# Reading mutations in a minibinder against a bacterial response regulatory domain

The target is a bacterial response regulatory domain-containing protein.

Target sequence: MNAGKKILLVEDDVFVSDVYQTKLKQEGFEVISAENGSEAMKKLETVVPDIILLDIIMPYMDGKEVLARLKESEKWKNIPVIILTNLSQRDDVEEILQKGADDYLIKSHFTPSEVVEKIKAVLDKTSNK

Starting binder sequence: PSRSERILAETFRILAYTIREARDPAIVRNVRLLRERVRRLRVEFRALARRAGEDGDRYERAKQLVEKNRTTARMLLELIQQ

In silico complex, binder last:
């Protein structure tokens, strides 16, 4: 059961953020949201989430840099990260997975319900570590 | 009609249906706010399309936002179909 797990959602579009916050709370998750990478890093100083949903294509903030900082940190490197974004190019996907993302999802290819199933799958795998 | 115009039309149909069928007032409010964002984008998109070439980067960004907002509208629709 993944009820009560904490999710950090990093998403700059208020409507997309609201959709995911609504869906994830309905599924029993605790959701902490951040509108950009700087806010996300600030919240990580006081909260350790069980998983991070990160949009790498945000204005004024390079989500790839956020991912790199997470995976270089002893404190945060073991927190699973799912990249959730509108666009991808093949080169970006390979780079992101090399930087340690646990999955890479294109929003237009996955419904919110399907994203929840991906979250549960990742959390189940990390509960065995 | 252009691809972007077809996507805008589909987006408005999705939003209209979601407003009519949604039970949760917070979802209805968010869908109405998204509809207003899409209306403003449509005005900007059409203005940029008429000014061919002068604001090419802004025109391409507007086309991307048209597609992004359809995706967001579909996500809101999915919330009420559960």
């Amino acid at each position: 059961m993944n009820a009560g797990k904490k999710i950090l959602l990093v998403e700059d579009d208020v409507f997309v953020s609201d959709v995911y916050q609504t869906k994830l709370k309905q599924e029993g998750f605790e959701v902490i949201s951040a509108e950009n990478g700087s806010e996300a890093m600030k919240k990580l100083e006081t909260v350790v989430p069980d998983i991070i949903l990160l949009d790498i294509i945000m204005p004024y903030m390079d989500g790839k840099e956020v991912l790199a900082r997470l995976k270089e940190s002893e404190k945060w490197k073991n927190i699973p990260v799912i990249i959730l974004t509108n666009l991808s190019q093949r080169d970006d996907v390979e780079e992101i997975l090399q930087k340690g993302a646990d999955d890479y999802l294109i929003k237009s290819h996955f419904t919110p319900s399907e994203v929840v199933e991906k979250i549960k799958a990742v959390l189940d795998k990390t509960s065995n570590k | 009609p252009s691809r972007s115009e077809r996507i805008l039309a589909e987006t408005f149909r999705i939003l209209a249906y979601t407003i009519r069928e949604a039970r949760d007032p917070a979802i209805v409010r968010n869908v109405r706010l998204l509809r207003e964002r899409v209306r403003r984008l449509r005005v900007e998109f059409r203005a940029l399309a008429r000014r061919a070439g002068e604001d090419g980067d802004r025109y391409e960004r507007a086309k991307q936002l048209v597609e992004k907002n359809r995706t967001t509208a579909r996500m809101l629709l999915e919330l009420i179909q559960q």

Every structure and every effect on binding described here is a computational prediction, and none has been measured.

## 1. Arg37Phe

If Arg37Phe goes into the binder, is the complex expected to be more or less stable?

Prediction: Far less stable. In the starting design, Arg37 on the binder's second helix forms a salt bridge with target Asp13 and lies against target Phe15. Phenylalanine cannot supply that charge pairing, which may be why the variant has no reliable placement on the target. The starting design remains the reference, meaning the best design so far.

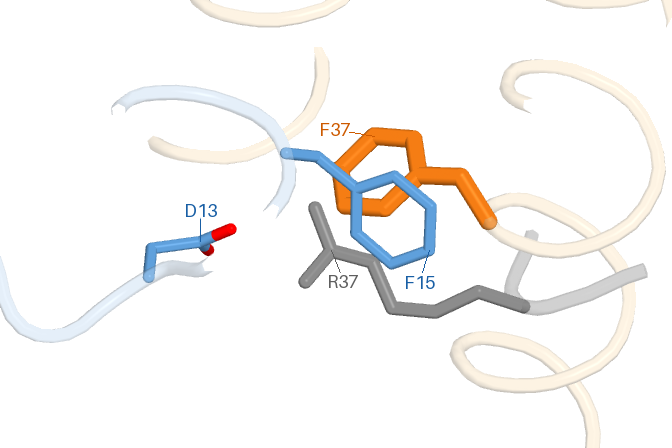
Arg37Phe beside target Asp13 and Phe15, with the old side chain in gray, the new one in orange and target residues in blue. These views use one predicted model apiece and draw its polar contacts as dashes; the description keeps to bonds found in a majority of the models.

## 2. Arg37Lys

Following Arg37Lys, how does the binder's predicted binding compare with the reference?

Prediction: It binds far worse. Lysine keeps the positive charge, yet the binder's position becomes uncertain. Charge alone thus seems insufficient: arginine's longer reach and flat guanidinium group may let it engage target Asp13 and Phe15 together. Arg37 stays.

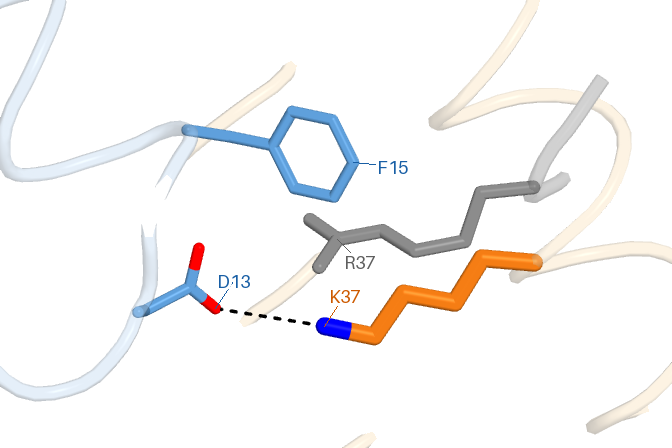
Arg37Lys with target Asp13 and Phe15.

## 3. Lys68Tyr

Is any binding penalty expected from Lys68Tyr?

Prediction: None, and no bonus either. Lys68, on the binder's third helix, touches target Asp13 and Asn86 and forms a salt bridge with the aspartate. Tyrosine touches both and replaces the bridge with a hydrogen bond, while binder Thr72 loses contact with target Phe15. The changes appear to balance, and the reference is unchanged.

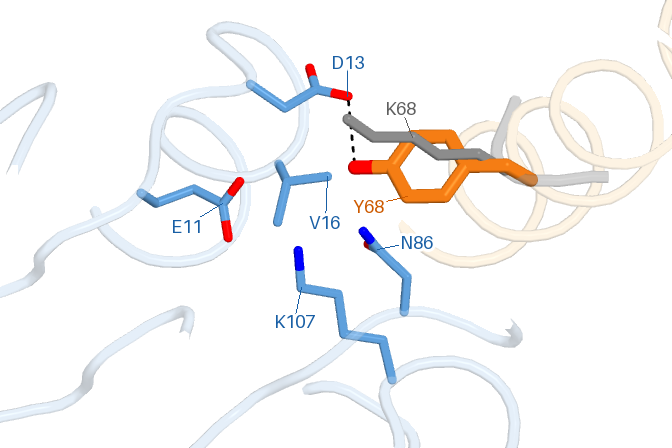
Lys68Tyr among target Glu11, Asp13, Val16, Asn86 and Lys107.

## 4. Leu33Ser

Is there any computed binding benefit from Leu33Ser?

Prediction: None. It is a liability. Leu33, on the binder's second helix, rests against the ring of target Phe15. Small, polar serine probably leaves that nonpolar surface poorly covered, and no dependable bound arrangement emerges. Leucine stays.

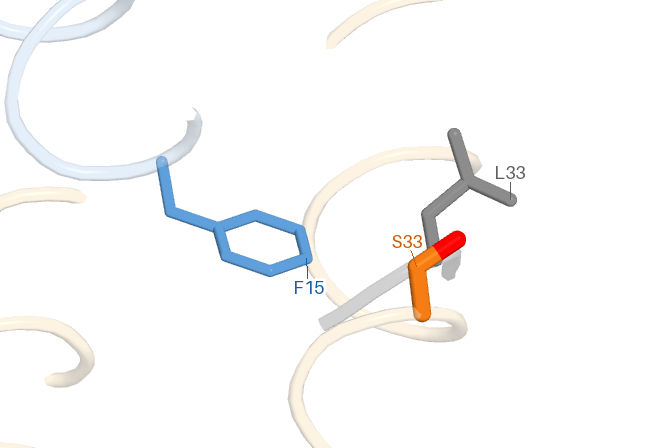
Leu33Ser next to target Phe15.

## 5. Asn30Glu

What is the call on Asn30Glu: keep, cut or indifferent?

Prediction: Cut; modelled binding worsens sharply. Asn30, on the binder's second helix, hydrogen-bonds to target Asp18. Glutamate removes the amide donor and would bring one negative charge close to another. Repulsion is a plausible cause, though the variant's placement is too uncertain to show it.

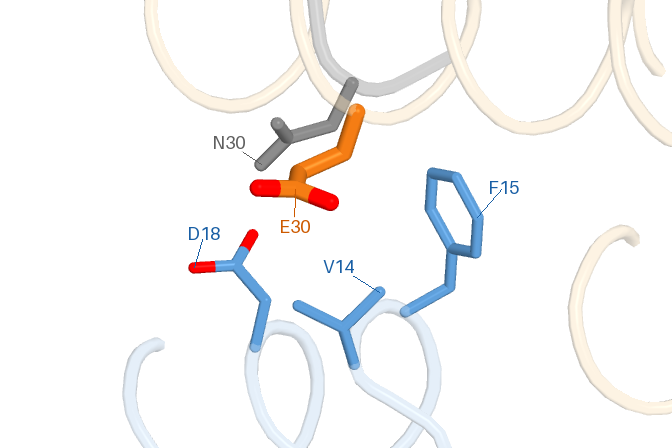
The Asn30Glu variant laid onto the earlier design's pose, with target Val14, Phe15 and Asp18.

## 6. Glu78Ser

With Glu78Ser in the binder, is the modelled complex more or less stable?

Prediction: Much less stable. Glu78, on the binder's third helix, lies along target Thr111 and Pro112 and hydrogen-bonds to target Ser113. Serine can form hydrogen bonds but is probably too short to span this patch. The variant finds no clear docking position, and Glu78 is retained.

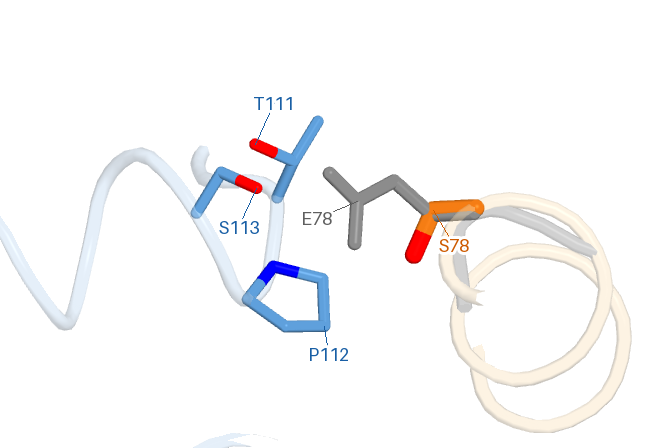
The Glu78Ser variant overlaid on the earlier design's pose, with target Thr111, Pro112 and Ser113.

## 7. Gln82Asn

After Gln82Asn, how does computed binding compare with the reference?

Prediction: It is far better. The binder's last residue sits in a loop and only grazes target Lys23 and Ser113, both before and after. The mutation keeps the amide and shortens the side chain by one methylene group; the contacts do not explain so large a gain. This variant becomes the reference.

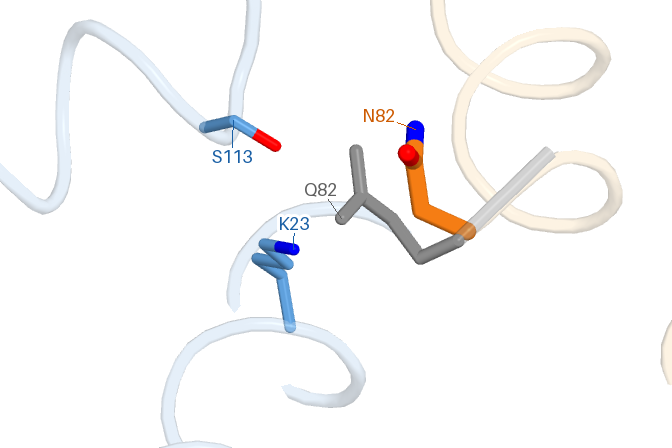
Gln82Asn near target Lys23 and Ser113.

## 8. Asn30Ile

Does Asn30Ile carry a predicted binding penalty?

Prediction: Yes, a penalty. Isoleucine touches target Phe15 and Asp18 but gives up asparagine's hydrogen bond to Asp18. Binder Met75 also loses contact with target Val16. The added nonpolar contact apparently fails to repay these losses, so Asn30 stays.

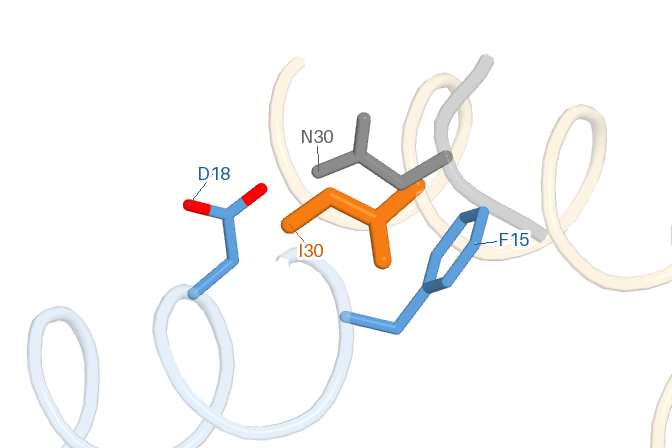
Asn30Ile with target Phe15 and Asp18.

## 9. Leu79Ser

Is any binding benefit expected from Leu79Ser?

Prediction: None. It is a major liability. Leu79, late in the binder's third helix, nestles against target Val19, Thr22 and Lys23. Even the polar members of that group offer carbon surfaces that suit leucine. Serine probably cannot fill the space, and the bound arrangement becomes uncertain. The mutation is dropped.

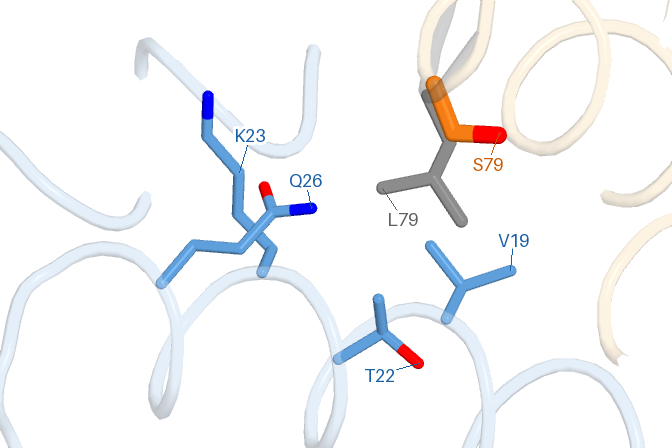
The Leu79Ser variant laid onto the earlier design's pose, with target Val19, Thr22, Lys23 and Gln26.

## 10. Lys68Asn

Keep, cut or indifferent: which fits Lys68Asn?

Prediction: Keep; modelled binding improves. In the current reference, binder Lys68 touches target Asp13 and forms a salt bridge with it. Asparagine sits against target Asn86 instead. That bridge is evidently dispensable, perhaps because binder Arg37 already pairs with the same aspartate and a compact amide fits here more easily. Asn68 joins Asn82 in the reference.

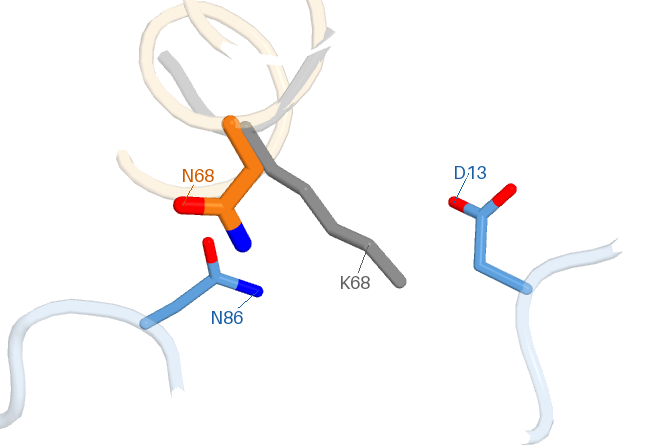
Lys68Asn beside target Asp13 and Asn86.

## 11. Asn30Val

If the binder takes Asn30Val, is the predicted complex more or less stable?

Prediction: Far less stable. Valine touches target Phe15, but the hydrogen bond to target Asp18 disappears, as does the one from binder Glu78 to the backbone of target Ser113. Glutamate, isoleucine and valine all lack asparagine's side-chain donor, which suggests that this is what position 30 needs. Asn30 stays.

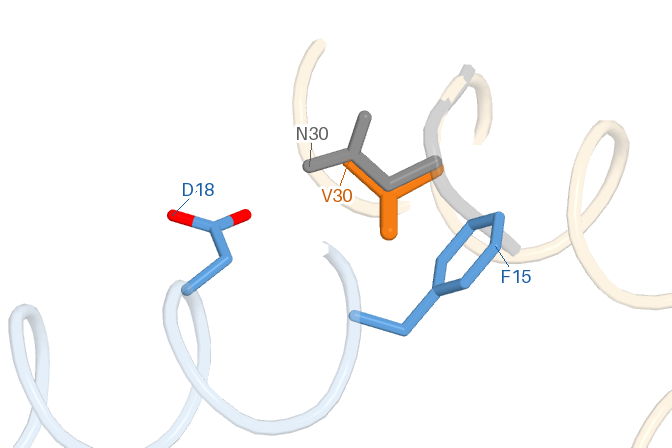
Asn30Val with target Phe15 and Asp18.

## 12. Leu34Glu

Following Leu34Glu, how is the binder expected to compare with the reference?

Prediction: It binds far worse. Leu34, on the binder's second helix, helps cover target Phe15. A carboxylate is costly to shield from water and makes a poor partner for the face of an aromatic ring, which may explain why the variant cannot be placed reliably. Leucine is retained.

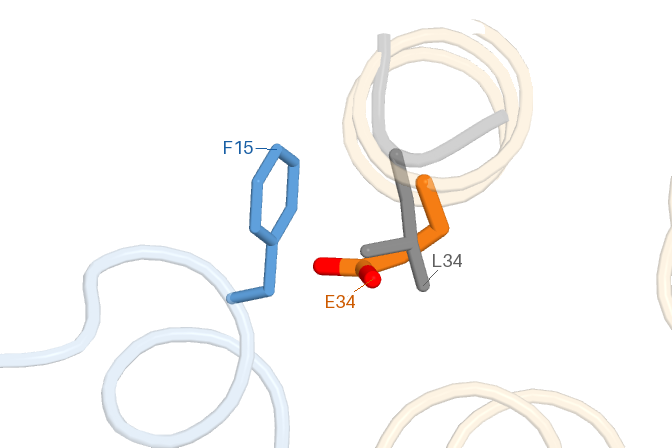
The Leu34Glu variant overlaid on the earlier design's pose, with target Phe15.

## 13. Arg3Glu

Is there a computed binding penalty from Arg3Glu?

Prediction: No penalty, and no bonus. Position 3 lies on the binder's first helix, and neither side chain makes lasting contact with the target. That probably explains why even a charge reversal is tolerated. The reference keeps Arg3.

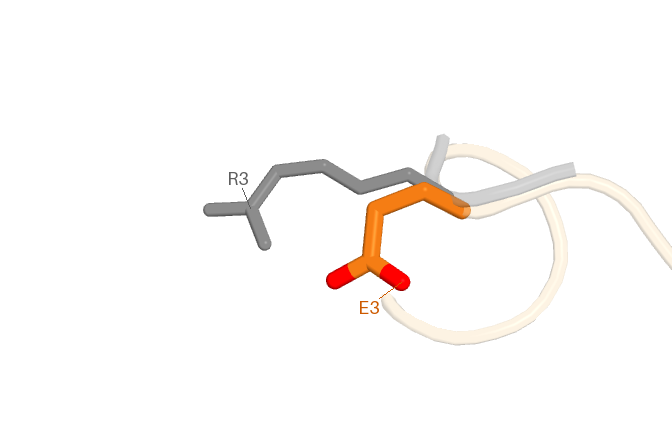
Arg3Glu, with no target residue close enough to draw.

## 14. Leu34Tyr

Does Leu34Tyr bring a predicted binding benefit?

Prediction: No, it is a severe liability. Tyrosine could in principle stack with target Phe15, which leucine contacts, but the variant has no well-defined bound position. Together with Leu34Glu, this suggests that the site needs a nonpolar side chain of moderate size. Leu34 stays.

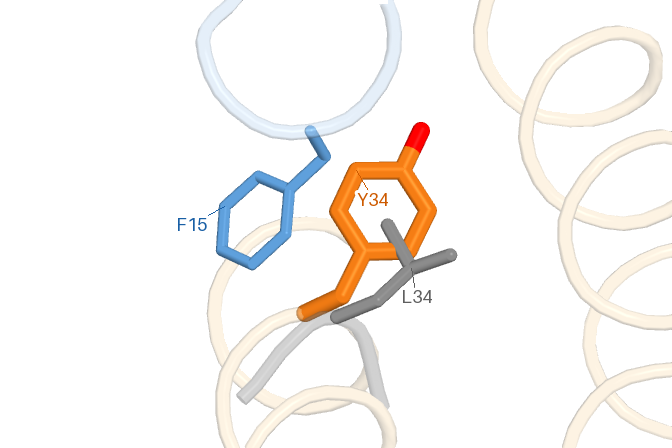
Leu34Tyr next to target Phe15.

## 15. Glu78Tyr

What is the verdict on Glu78Tyr: keep, cut or indifferent?

Prediction: Cut; computed binding worsens. Tyrosine lies against target Thr111, Pro112 and Ser113 and retains a hydrogen bond to the serine, but lacks glutamate's bond to its backbone. Binder Met75 loses contact with target Pro112, while binder Asn30 gains contact with target Phe15. The bulky ring may shift how the binder sits.

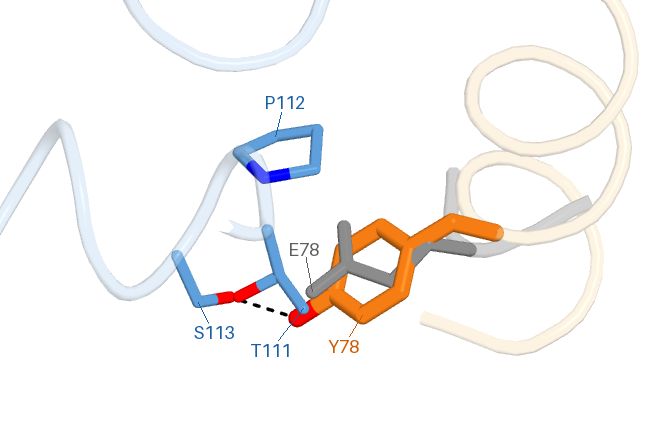
Glu78Tyr with target Thr111, Pro112 and Ser113.

## 16. Glu67Asp

Does Glu67Asp make the modelled complex more or less stable?

Prediction: Less stable. Neither residue at this position on the binder's third helix contacts the target consistently, although binder Glu78 loses its hydrogen bond to the backbone of target Ser113. Aspartate suits helices less well than glutamate, so an indirect effect is possible, but the contacts leave the cause open. Glu67 stays.

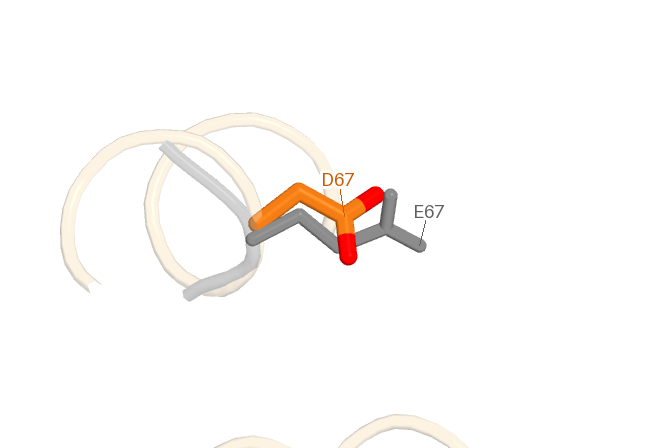
Glu67Asp, with no target residue near enough to show.

## 17. Leu33Tyr

With Leu33Tyr, how does predicted binding compare with the reference?

Prediction: It is far worse. Replacing the leucine that meets target Phe15 leaves the binder without a convincing docked arrangement. Smaller serine and larger tyrosine both fare poorly here, suggesting that leucine's shape and nonpolar character suit the space. Leu33 is kept.

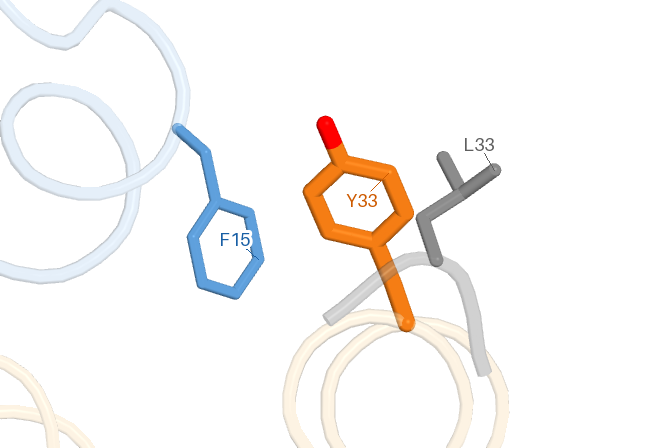
Leu33Tyr beside target Phe15.

## 18. Asn68Tyr

Is a binding penalty expected from Asn68Tyr?

Prediction: Yes, a large one. Tyrosine preserves the contact with target Asn86 and also touches and hydrogen-bonds to target Asp13. However, binder Thr72 loses target Phe15, and binder Glu78 loses its bond to the backbone of target Ser113, so accommodating the ring may cost contacts elsewhere. Tyrosine matches lysine in variant 3, but here it faces an improved reference carrying Lys68Asn/Gln82Asn. Asn68 stays.

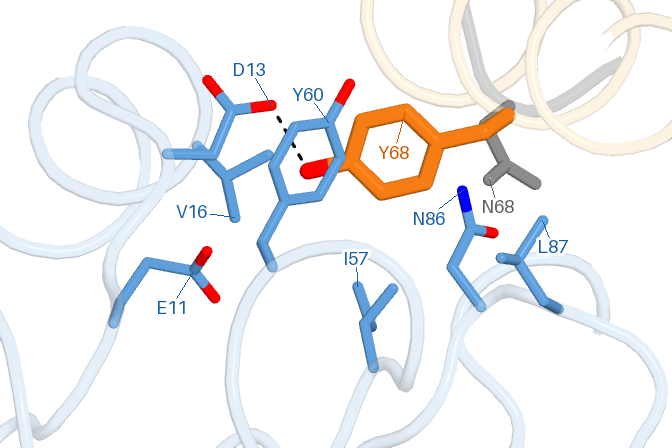
Asn68Tyr among target residues including Asp13, Val16, Asn86 and Leu87.

## 19. Leu76Tyr

Is there any binding benefit from Leu76Tyr?

Prediction: Yes, a predicted benefit. Leu76, on the binder's third helix, touches target Val19. Tyrosine keeps that contact, extends to target Phe15 and Asp18, and hydrogen-bonds to both Asp18 and the Phe15 backbone. A ring with a polar tip seems to suit this mixed surface, outweighing the loss of binder Glu78's bond to the backbone of target Ser113. The mutation is carried forward.

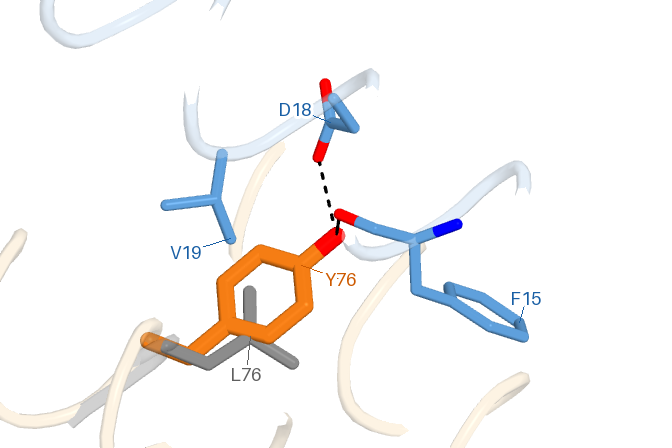
Leu76Tyr with target Phe15, Asp18 and Val19.

## What this target wants from a binder

The best design overall carries Lys68Asn/Leu76Tyr/Gln82Asn. It is predicted to bind far better than the starting design, with a confidently modelled interface.

Final binder sequence: PSRSERILAETFRILAYTIREARDPAIVRNVRLLRERVRRLRVEFRALARRAGEDGDRYERAKQLVENNRTTARMYLELIQN

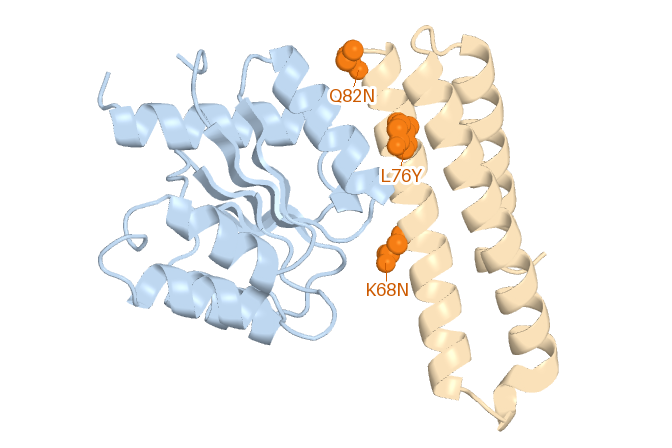
The whole final complex, with the target in pale blue, the binder in pale orange and side chains that differ from the start as orange spheres.

The predictions favor a binder whose second and third helices surround target Phe15 while satisfying the nearby aspartates. On the second helix, that means leucines at 33 and 34 against the ring, arginine at 37 to pair with target Asp13, and asparagine at 30 to donate a hydrogen bond to target Asp18.

On the third helix, they favor compact asparagine at 68 beside target Asn86, and tyrosine at 76 to combine packing with hydrogen bonds. Glutamate at 78 reaches target Ser113, and leucine at 79 covers the patch around target Val19. Binder Thr71, Thr72 and Met75 also line the interface, although no variant tests them. At the binder's end, asparagine is strongly preferred to glutamine for reasons the contacts do not reveal.

The predictions argue against shrinking binder Leu33, Glu78 or Leu79 to serine, placing a negative charge at 30 or 34, or trading Asn30 for a nonpolar residue. They also disfavor the aromatic replacements tried at 33, 34, 37 and 78, and tyrosine in place of Asn68. Even conservative mutations deserve caution, since Arg37Lys and Glu67Asp both preserve charge yet weaken predicted binding.